The starting design is a nanobody (VHH) of 120 residues, modelled against acylphosphatase with all three CDRs and part of the framework touching the target.

Target sequence: MKKRLEAKVYGRVQVVMFRDFTQRNARKLGLTGFARNETDGTVWVVAEGEEEKLKLLLAKLNRGPMFARVEEVEIEWKEPSGKFRDFAIEYAN

Starting design: ELQLVESGGGLVQAGGSLTVSCAASGRTSSILQSGWSRQAPGKERELVAGITRSGLTVYADTVKGRFTISRDNAKNTLYLQMNSLKPEDTAMYYCAAQLEVDDLDYEVYWGQGTQVTVSG

Modelled complex:
């Protein structure tokens, strides 16, 4: 069953290649969506795909890459939009 | 298994340049990202620069514009070019790599460090 995971990642998570880490794992899991640095210092992640794969991605977000320190991940589960074709890195304005 | 060996540290005068290297051996094809950290006496270890498998780089604000991280994949060697060195850049410089263990897990390996001393 396809789902949508929305996650807000708190901690030392910017300028540590977090979005690259997220994209790499999401692509391996067959997930689509994006990761974006937010002006409040968090990373916003939107992922769509199989629920079991989304749960694996969530486990990866809680760990983060080696230079990150993830303090909290807030999540919501939603219906998929079906609008994504790949997993992208987006840039905040 | 992965081994990381730093080299190229030494004494340099303020305003000078130095390149440190990190030679990797073992499961080098499994490296997901790598980088440099440093630790000055009495301070915590801090990230200096990182580079992903795809070549995306990041830098600490304190070194941006002065230091350049690069990688030679044929030699499995990571470099840090340090220009416009300041006494506050004095530290032990450590190479680190995040190694893929399986599709979704990783381990972190550290080198022994190489000392960089900047005299004014």
């Amino acid at each position: 069953m396809k789902k949508r995971l929305e996650a807000k990642v708190y901690g030392r998570v910017q300028v540590v290649m977090f979005r690259d880490f997220t994209q790499r794992n999401a692509r391996k899991l067959g997930l689509t969506g994006f990761a974006r640095n937010e002006t409040d210092g968090t990373v916003w992640v939107v992922a769509e795909g199989e629920e079991e794969k989304l749960k694996l991605l969530l486990a990866k977000l809680n760990r983060g890459p080696m230079f990150a320190r993830v303090e909290e991940v807030e999540i919501e589960w939603k219906e998929p939009s079906g609008k994504f074709r790949d997993f992208a890195i987006e840039y905040a304005n | 298994e992965l081994q990381l060996v730093e080299s190229g540290g030494g004494l340099v005068q303020a305003g000078g340049s130095l390149t440190v290297s990190c030679a990797a051996s073992g499961r080098t094809s499994s490296i997901l990202q790598s980088g440099w950290s440093r630790q000055a006496p009495g301070k915590e270890r801090e990230l200096v620069a990182g580079i992903t498998r795809s070549g995306l780089t990041v830098y600490a604000d304190t070194v941006k514009g002065r230091f350049t991280i690069s990688r030679d994949n044929a030699k499995n060697t990571l470099y840090l070019q340090m220009n416009s060195l300041k006494p506050e850049d004095t530290a032990m410089y450590y190479c680190a790599a995040q190694l893929e263990v399986d599709d979704l897990d990783y381990e972190v390996y550290w080198g022994q460090g190489t000392q960089v001393t900047v005299s004014g």

All structures and outcomes here are computed predictions, and none is a measurement. Residues are numbered sequentially along each chain, not by an antibody scheme.

In CDR1 and CDR2, binder Gln33, Thr52 and Val58 surround target Met17, while Thr52 and Leu56 meet target Asp20 and Leu32 lies against target Arg24. Ala96, Gln98 and Val108 of CDR3 gather around Met66 in a target loop, whose Phe67 touches framework Leu47. Much of the remaining CDR3 faces basic side chains: Glu100 forms a salt bridge with target Lys28, Asp105 forms one with target Arg63, and Leu104 and Tyr106 rest nearby. Each mutant is compared with its parent, the best design up to that point.

Gln33Ser, in CDR1, gives a predicted loss. The glutamine lies against target Met17, which the shorter serine may be unable to reach. The mutant cannot be placed reliably on the target, so its contacts are unknown.

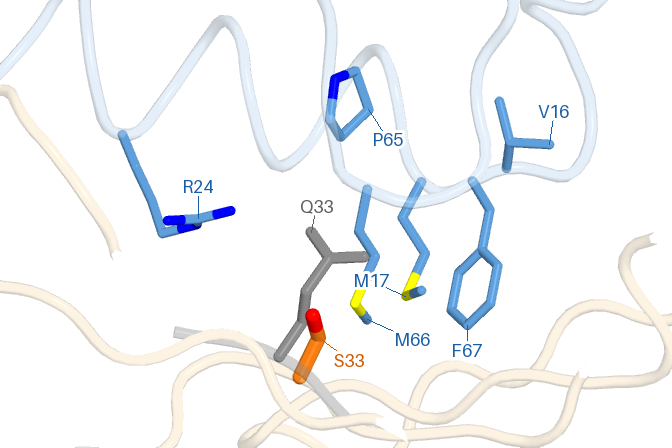
Gln33Ser near target Met17 and Met66, with the old side chain in gray, the new one in orange and target residues in blue. Dashes in these pictures mark polar contacts in a single prediction; the description keeps to bonds found in a majority of the models.

Glu100Arg with Leu104Gly, both in CDR3, is disfavored by the calculation. In the parent, Glu100 pairs with target Lys28, while Leu104 touches target Leu29 and Lys60 and hydrogen-bonds to the latter through its backbone. No dependable arrangement emerges for the mutant. Charge repulsion and lost nonpolar surface are both plausible causes, but they cannot be separated.

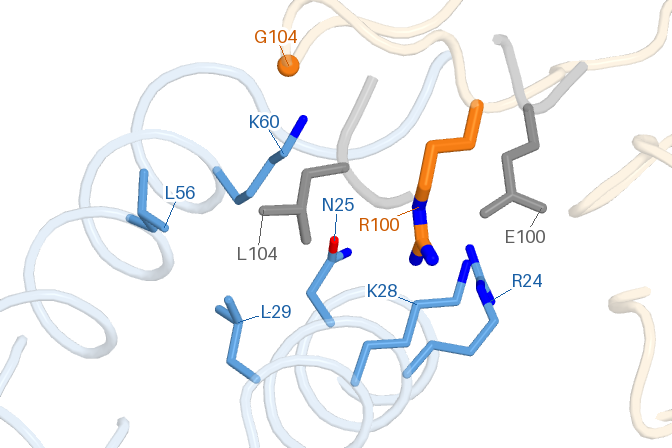
Glu100Arg and Leu104Gly laid onto the parent's pose, near target Lys28, Leu29 and Lys60.

Arg53Asp, in CDR2, gives a large predicted gain. The arginine has no stable partner, whereas the aspartate forms a salt bridge with Arg24 on a target helix. Placing a negative charge where a positive one stood beside this residue probably accounts for the gain. This mutant becomes the parent.

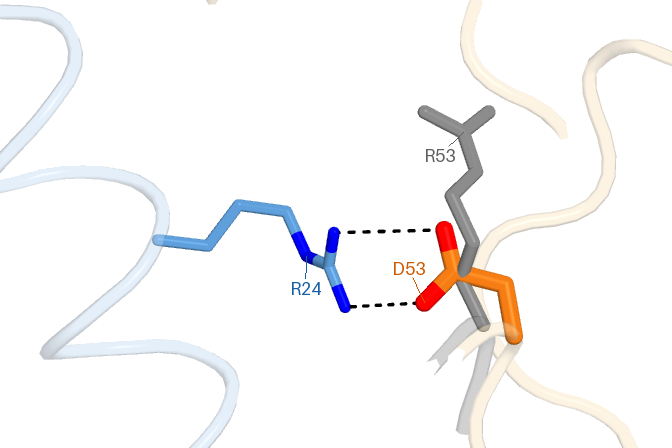
Arg53Asp beside target Arg24.

With Ile51Asn, also in CDR2, predicted binding is essentially unchanged. Either side chain only grazes target Met17, which may explain why polarity matters little here. The parent is retained.

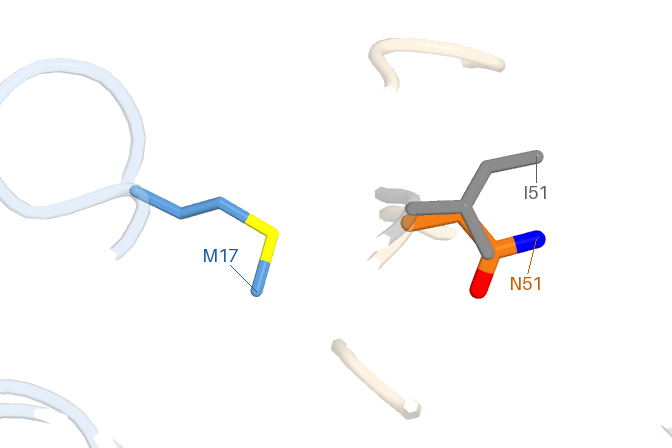
Ile51Asn beside target Met17.

Tyr106Phe, in CDR3, reduces predicted binding. The tyrosine lies against target Phe21, Arg63, Gly64 and Pro65, with hydrogen bonds to Arg63 and the Gly64 backbone. Phenylalanine keeps only the packing against Phe21 and Arg63, and binder Thr52 and Leu104 lose packing against target Asp20 and Lys60, respectively. The hydroxyl appears to help seat the ring.

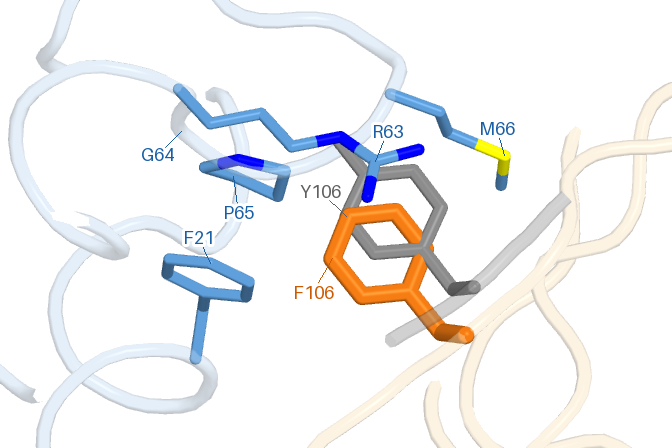
Tyr106Phe among target Phe21, Arg63, Gly64 and Pro65.

Tyr106Arg is strongly disfavored by the calculation. The new side chain touches only target Arg63, bringing like charges together, and the tyrosine's hydrogen bonds and contact with target Phe21 disappear. Repulsion added to the loss of the ring would explain why arginine fares worse than phenylalanine, despite a new salt bridge between binder Asp102 and target Lys28.

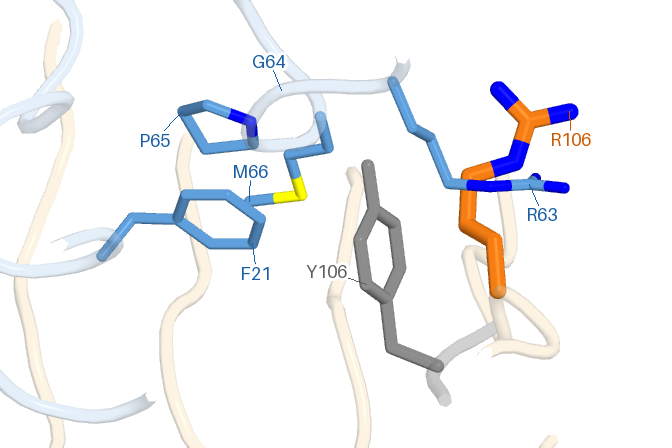
Tyr106Arg near target Phe21 and Arg63.

Combining Gly35His in CDR1 with Asp103Ser in CDR3 produces a large predicted loss. In the parent, Gly35 sits at the edge of contact with target Met66 and Phe67, and the Asp103 backbone hydrogen-bonds to target Lys28. Histidine might crowd the target loop, but the mutant's placement is uncertain and neither change is tested alone.

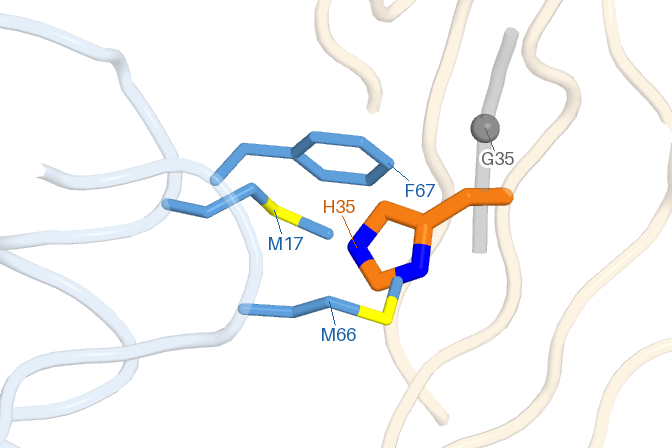
Gly35His near target Met17, Met66 and Phe67.

Ile51Leu in CDR2 with Asp105Glu in CDR3 leaves predicted binding about the same. Position 51 stays marginal to target Met17, and Glu105 does not keep the salt bridge to target Arg63. Other CDR3 contacts also lapse, but hydrogen bonds appear from binder Gln33 to target Asp20 and from binder Tyr106 to target Asn25, perhaps in compensation. Neither change is kept.

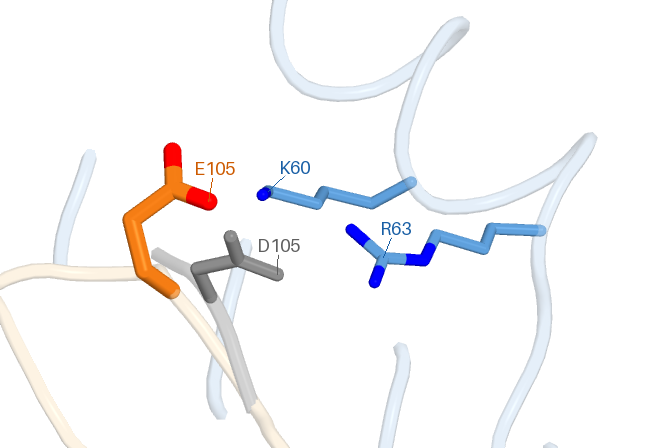
Asp105Glu near target Lys60 and Arg63.

Leu32Tyr in CDR1, together with Ile51Asn, is favored by the calculation. Leu32 touches only target Arg24. Tyrosine preserves that contact, extends to target Phe21, and hydrogen-bonds to target Asp20 and the Phe21 backbone, so both its aromatic and its polar character suit this helix. Among other shifts, binder Glu100 gains a salt bridge to Arg24. Asn51 remains peripheral and is neutral on its own, making Tyr32 the likely source of the gain. Both changes pass into the new parent.

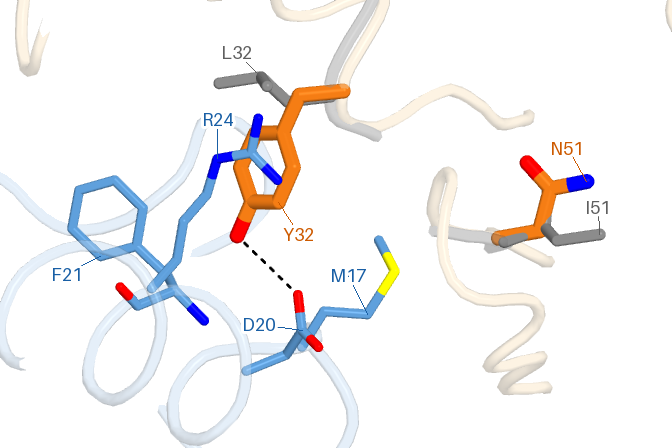
Leu32Tyr and Ile51Asn with target Met17, Asp20, Phe21 and Arg24.

For Asp53Trp, predicted binding is reduced. The salt bridge to target Arg24 is removed, and the indole finds no lasting contact. Binder Leu56 also leaves target Met17 and Asp20. As aspartate outranks both arginine and tryptophan, this position seems to reward negative charge more than size.

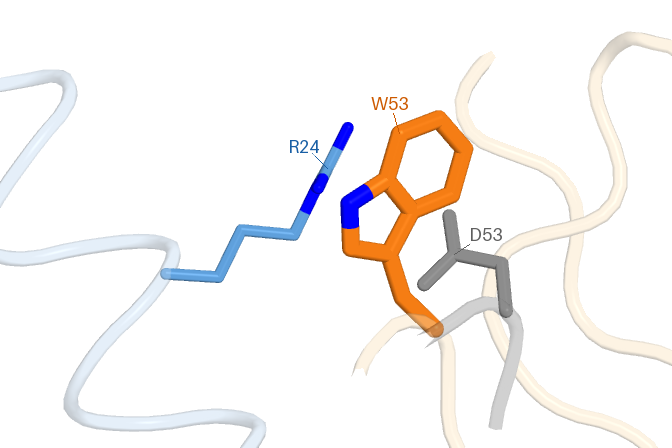
Asp53Trp beside target Arg24.

Gln98Leu, in CDR3, improves predicted binding. The glutamine rests on target Pro65 and Met66 and hydrogen-bonds to the Met66 backbone. Leucine gives up that bond but keeps the packing and reaches target Phe21, while binder Gln33 gains contact with Met66. A hydrocarbon side chain apparently suits this nonpolar patch better than an amide does. The change is carried forward.

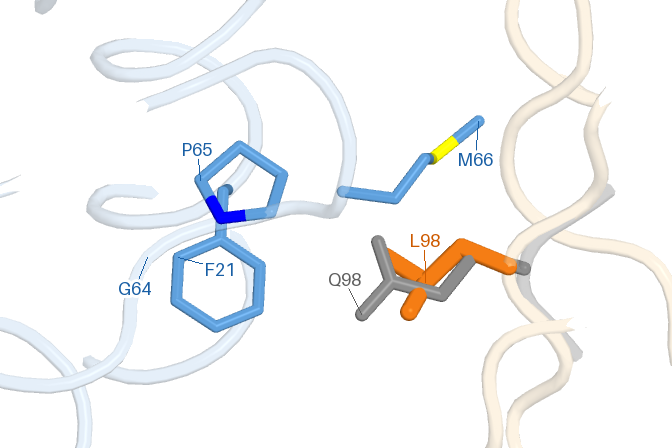
Gln98Leu among target Phe21, Pro65 and Met66.

Gln33Lys brings a large predicted loss. In this parent, Gln33 fits against target Met17 and Met66 and hydrogen-bonds to the Met17 backbone. Burying a charge between methionines would probably be costly, although there is no trustworthy structure of the mutant to confirm this.

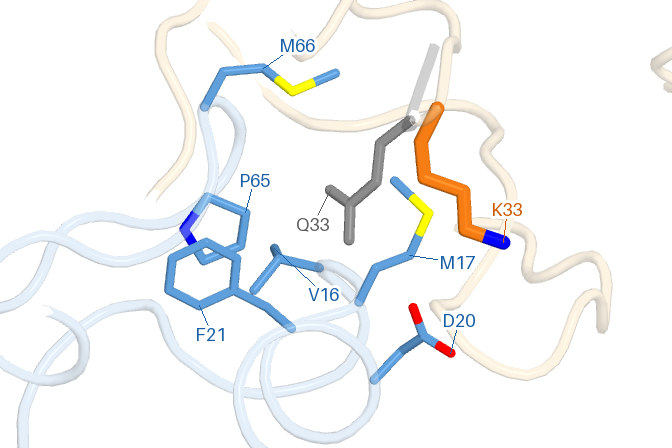
Gln33Lys laid onto the parent's pose, near target Met17 and Met66.

The calculation strongly disfavors Gln33Ser paired with the reversion Asn51Ile. Serine scarcely reaches target Met17 and Met66 and lacks the bond to the Met17 backbone, whereas position 51 stays at the fringe. Binder Ala96 also loses contact with Met66, and binder Glu100 no longer pairs with target Arg24.

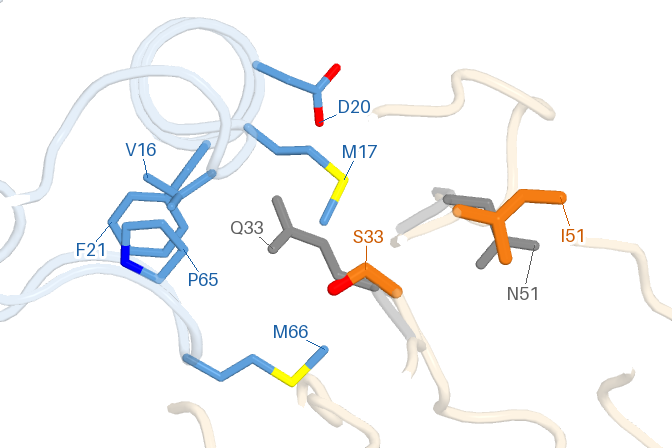
Gln33Ser and Asn51Ile near target Met17, Asp20 and Met66.

Gln33Ser alone, on the same parent, greatly reduces predicted binding, so the preceding loss does not require Asn51Ile. Contact with the target methionines again becomes faint, and neighbouring binder Tyr32 loses its hydrogen bonds to target Asp20 and Phe21. Glutamine may therefore both fill its own site and hold the adjacent tyrosine in position.

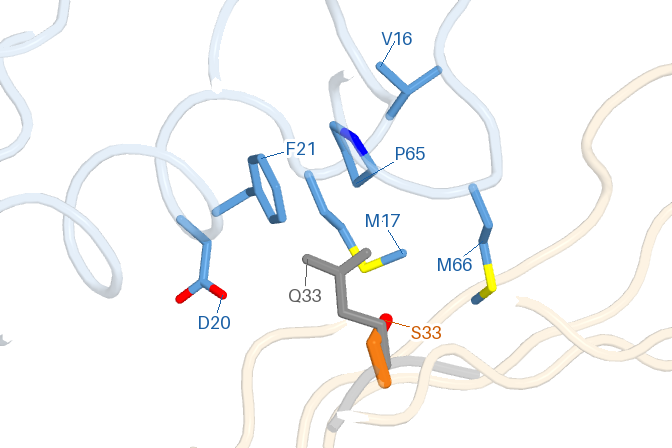
Gln33Ser with target Met17, Asp20, Phe21 and Met66.

Val58Tyr, in CDR2, results in a predicted loss. Both side chains lean on target Met17, and the larger ring acquires no further partner. Binder Leu56 loses target Asp20, while binder Leu47 gains target Val16. These contacts do not clearly explain the result.

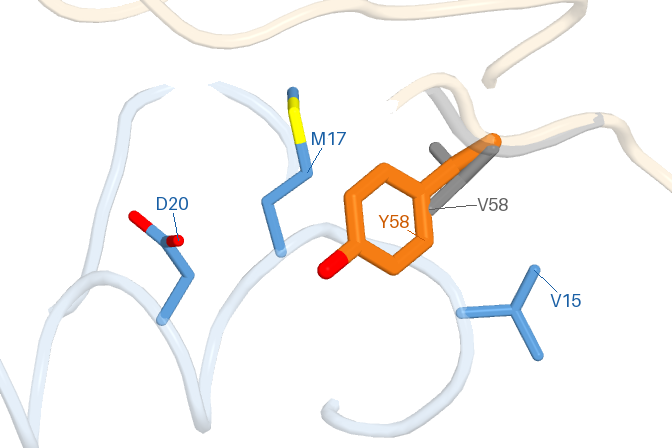
Val58Tyr near target Val15, Met17 and Asp20.

When Gln33Met is combined with Glu100Tyr, predicted binding is reduced. Met33 spreads over target Met17, Pro65, Met66 and Phe67 but loses the hydrogen bond to the Met17 backbone. Tyr100 lies along target Arg24 and Lys28 without their salt bridges and hydrogen-bonds to target Asn25, which binder Leu104 and Tyr106 no longer touch. The added packing seems not to repay the lost polar interactions, though the share of each change is unknown.

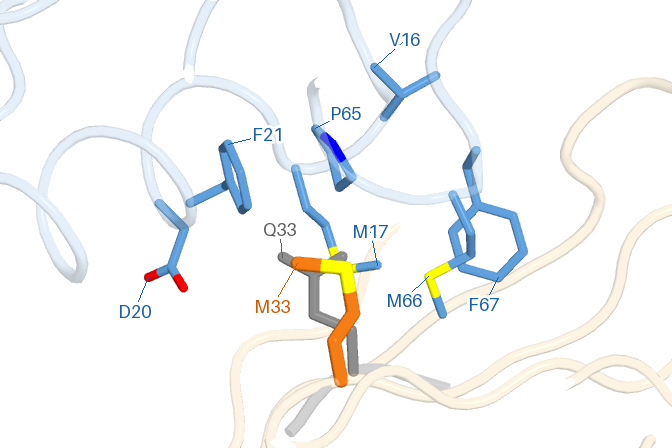
Gln33Met among target Met17, Pro65, Met66 and Phe67.

Ala97Ser with Tyr106Phe, both in CDR3, is disfavored by the calculation. Position 97 only brushes target Met66 in either form. In this parent, Tyr106 touches target Phe21 and hydrogen-bonds to target Asn25. Phenylalanine keeps Phe21 but trades Asn25 for target Lys60 and Arg63, and binder Tyr32 loses its hydrogen bonds. The outcome agrees with the earlier Tyr106Phe mutant, though Ser97 may contribute.

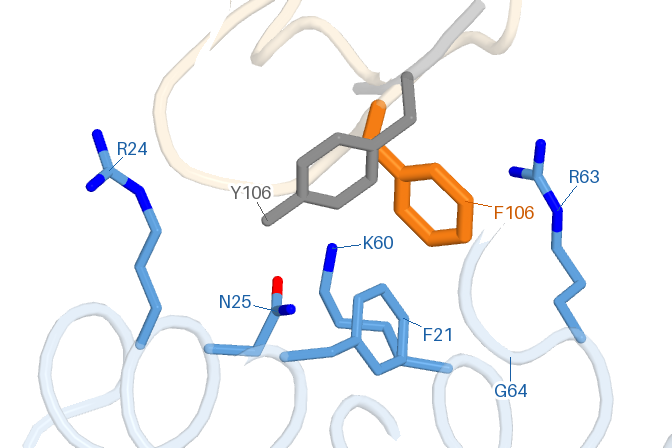
Tyr106Phe near target Phe21, Asn25, Lys60 and Arg63.

A large predicted loss accompanies Glu100Leu. The glutamate forms salt bridges with target Arg24 and Lys28, whereas leucine retains only packing against Lys28. Binder Leu104 also draws away from target Asn25 and Lys28. This isolated change suggests that the carboxylate is what the basic face of the helix rewards.

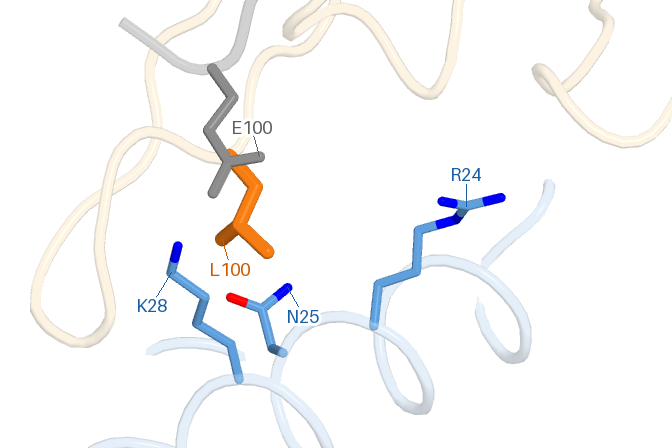
Glu100Leu beside target Arg24, Asn25 and Lys28.

The best design overall carries Leu32Tyr, Ile51Asn, Arg53Asp and Gln98Leu. It shows a large predicted gain over the start, and its interface is modelled with confidence.

Final design: ELQLVESGGGLVQAGGSLTVSCAASGRTSSIYQSGWSRQAPGKERELVAGNTDSGLTVYADTVKGRFTISRDNAKNTLYLQMNSLKPEDTAMYYCAALLEVDDLDYEVYWGQGTQVTVSG

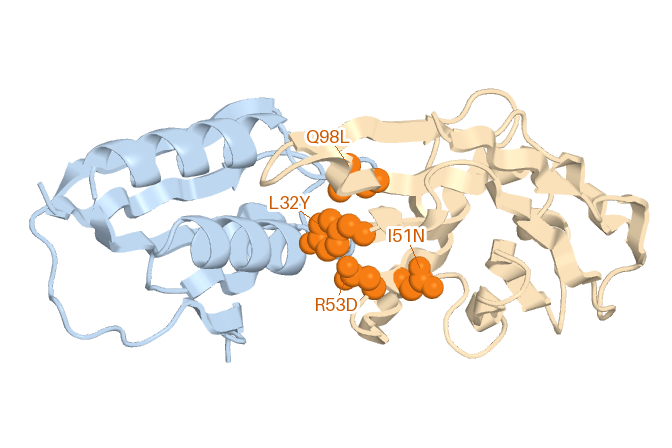
The whole final complex, with the target in pale blue, the binder in pale orange and side chains that differ from the start as orange spheres.

Against this target, the predictions favor acidic side chains facing the helix that bears Arg24 and Lys28, supplied by binder Asp53 and Glu100 and joined in the final model by Asp103. Around target Phe21 they favor tyrosines at binder positions 32 and 106, which combine ring packing with hydrogen bonds to target Asp20 and Asn25, respectively. Leucine is preferred at binder position 98, against target Phe21, Pro65 and Met66. At position 33 the preference is for glutamine, which is uncharged, reaches target Met17 and Met66, and bonds to the Met17 backbone. Binder Ala96, Val108, Leu47 and Trp110 further cover target Met66 and Phe67, although these positions are not varied.

The calculation disfavors arginine or tryptophan at binder position 53, leucine in place of Glu100, a short or positive side chain at 33, phenylalanine or arginine at 106, and tyrosine in place of Val58. Position 51 tolerates each residue tried, and the Asp105 salt bridge appears dispensable. Overall, the predictions favor a binder that meets the basic helix with negative charge and covers the nonpolar loop residues while keeping the hydrogen bonds made at positions 32, 33 and 106.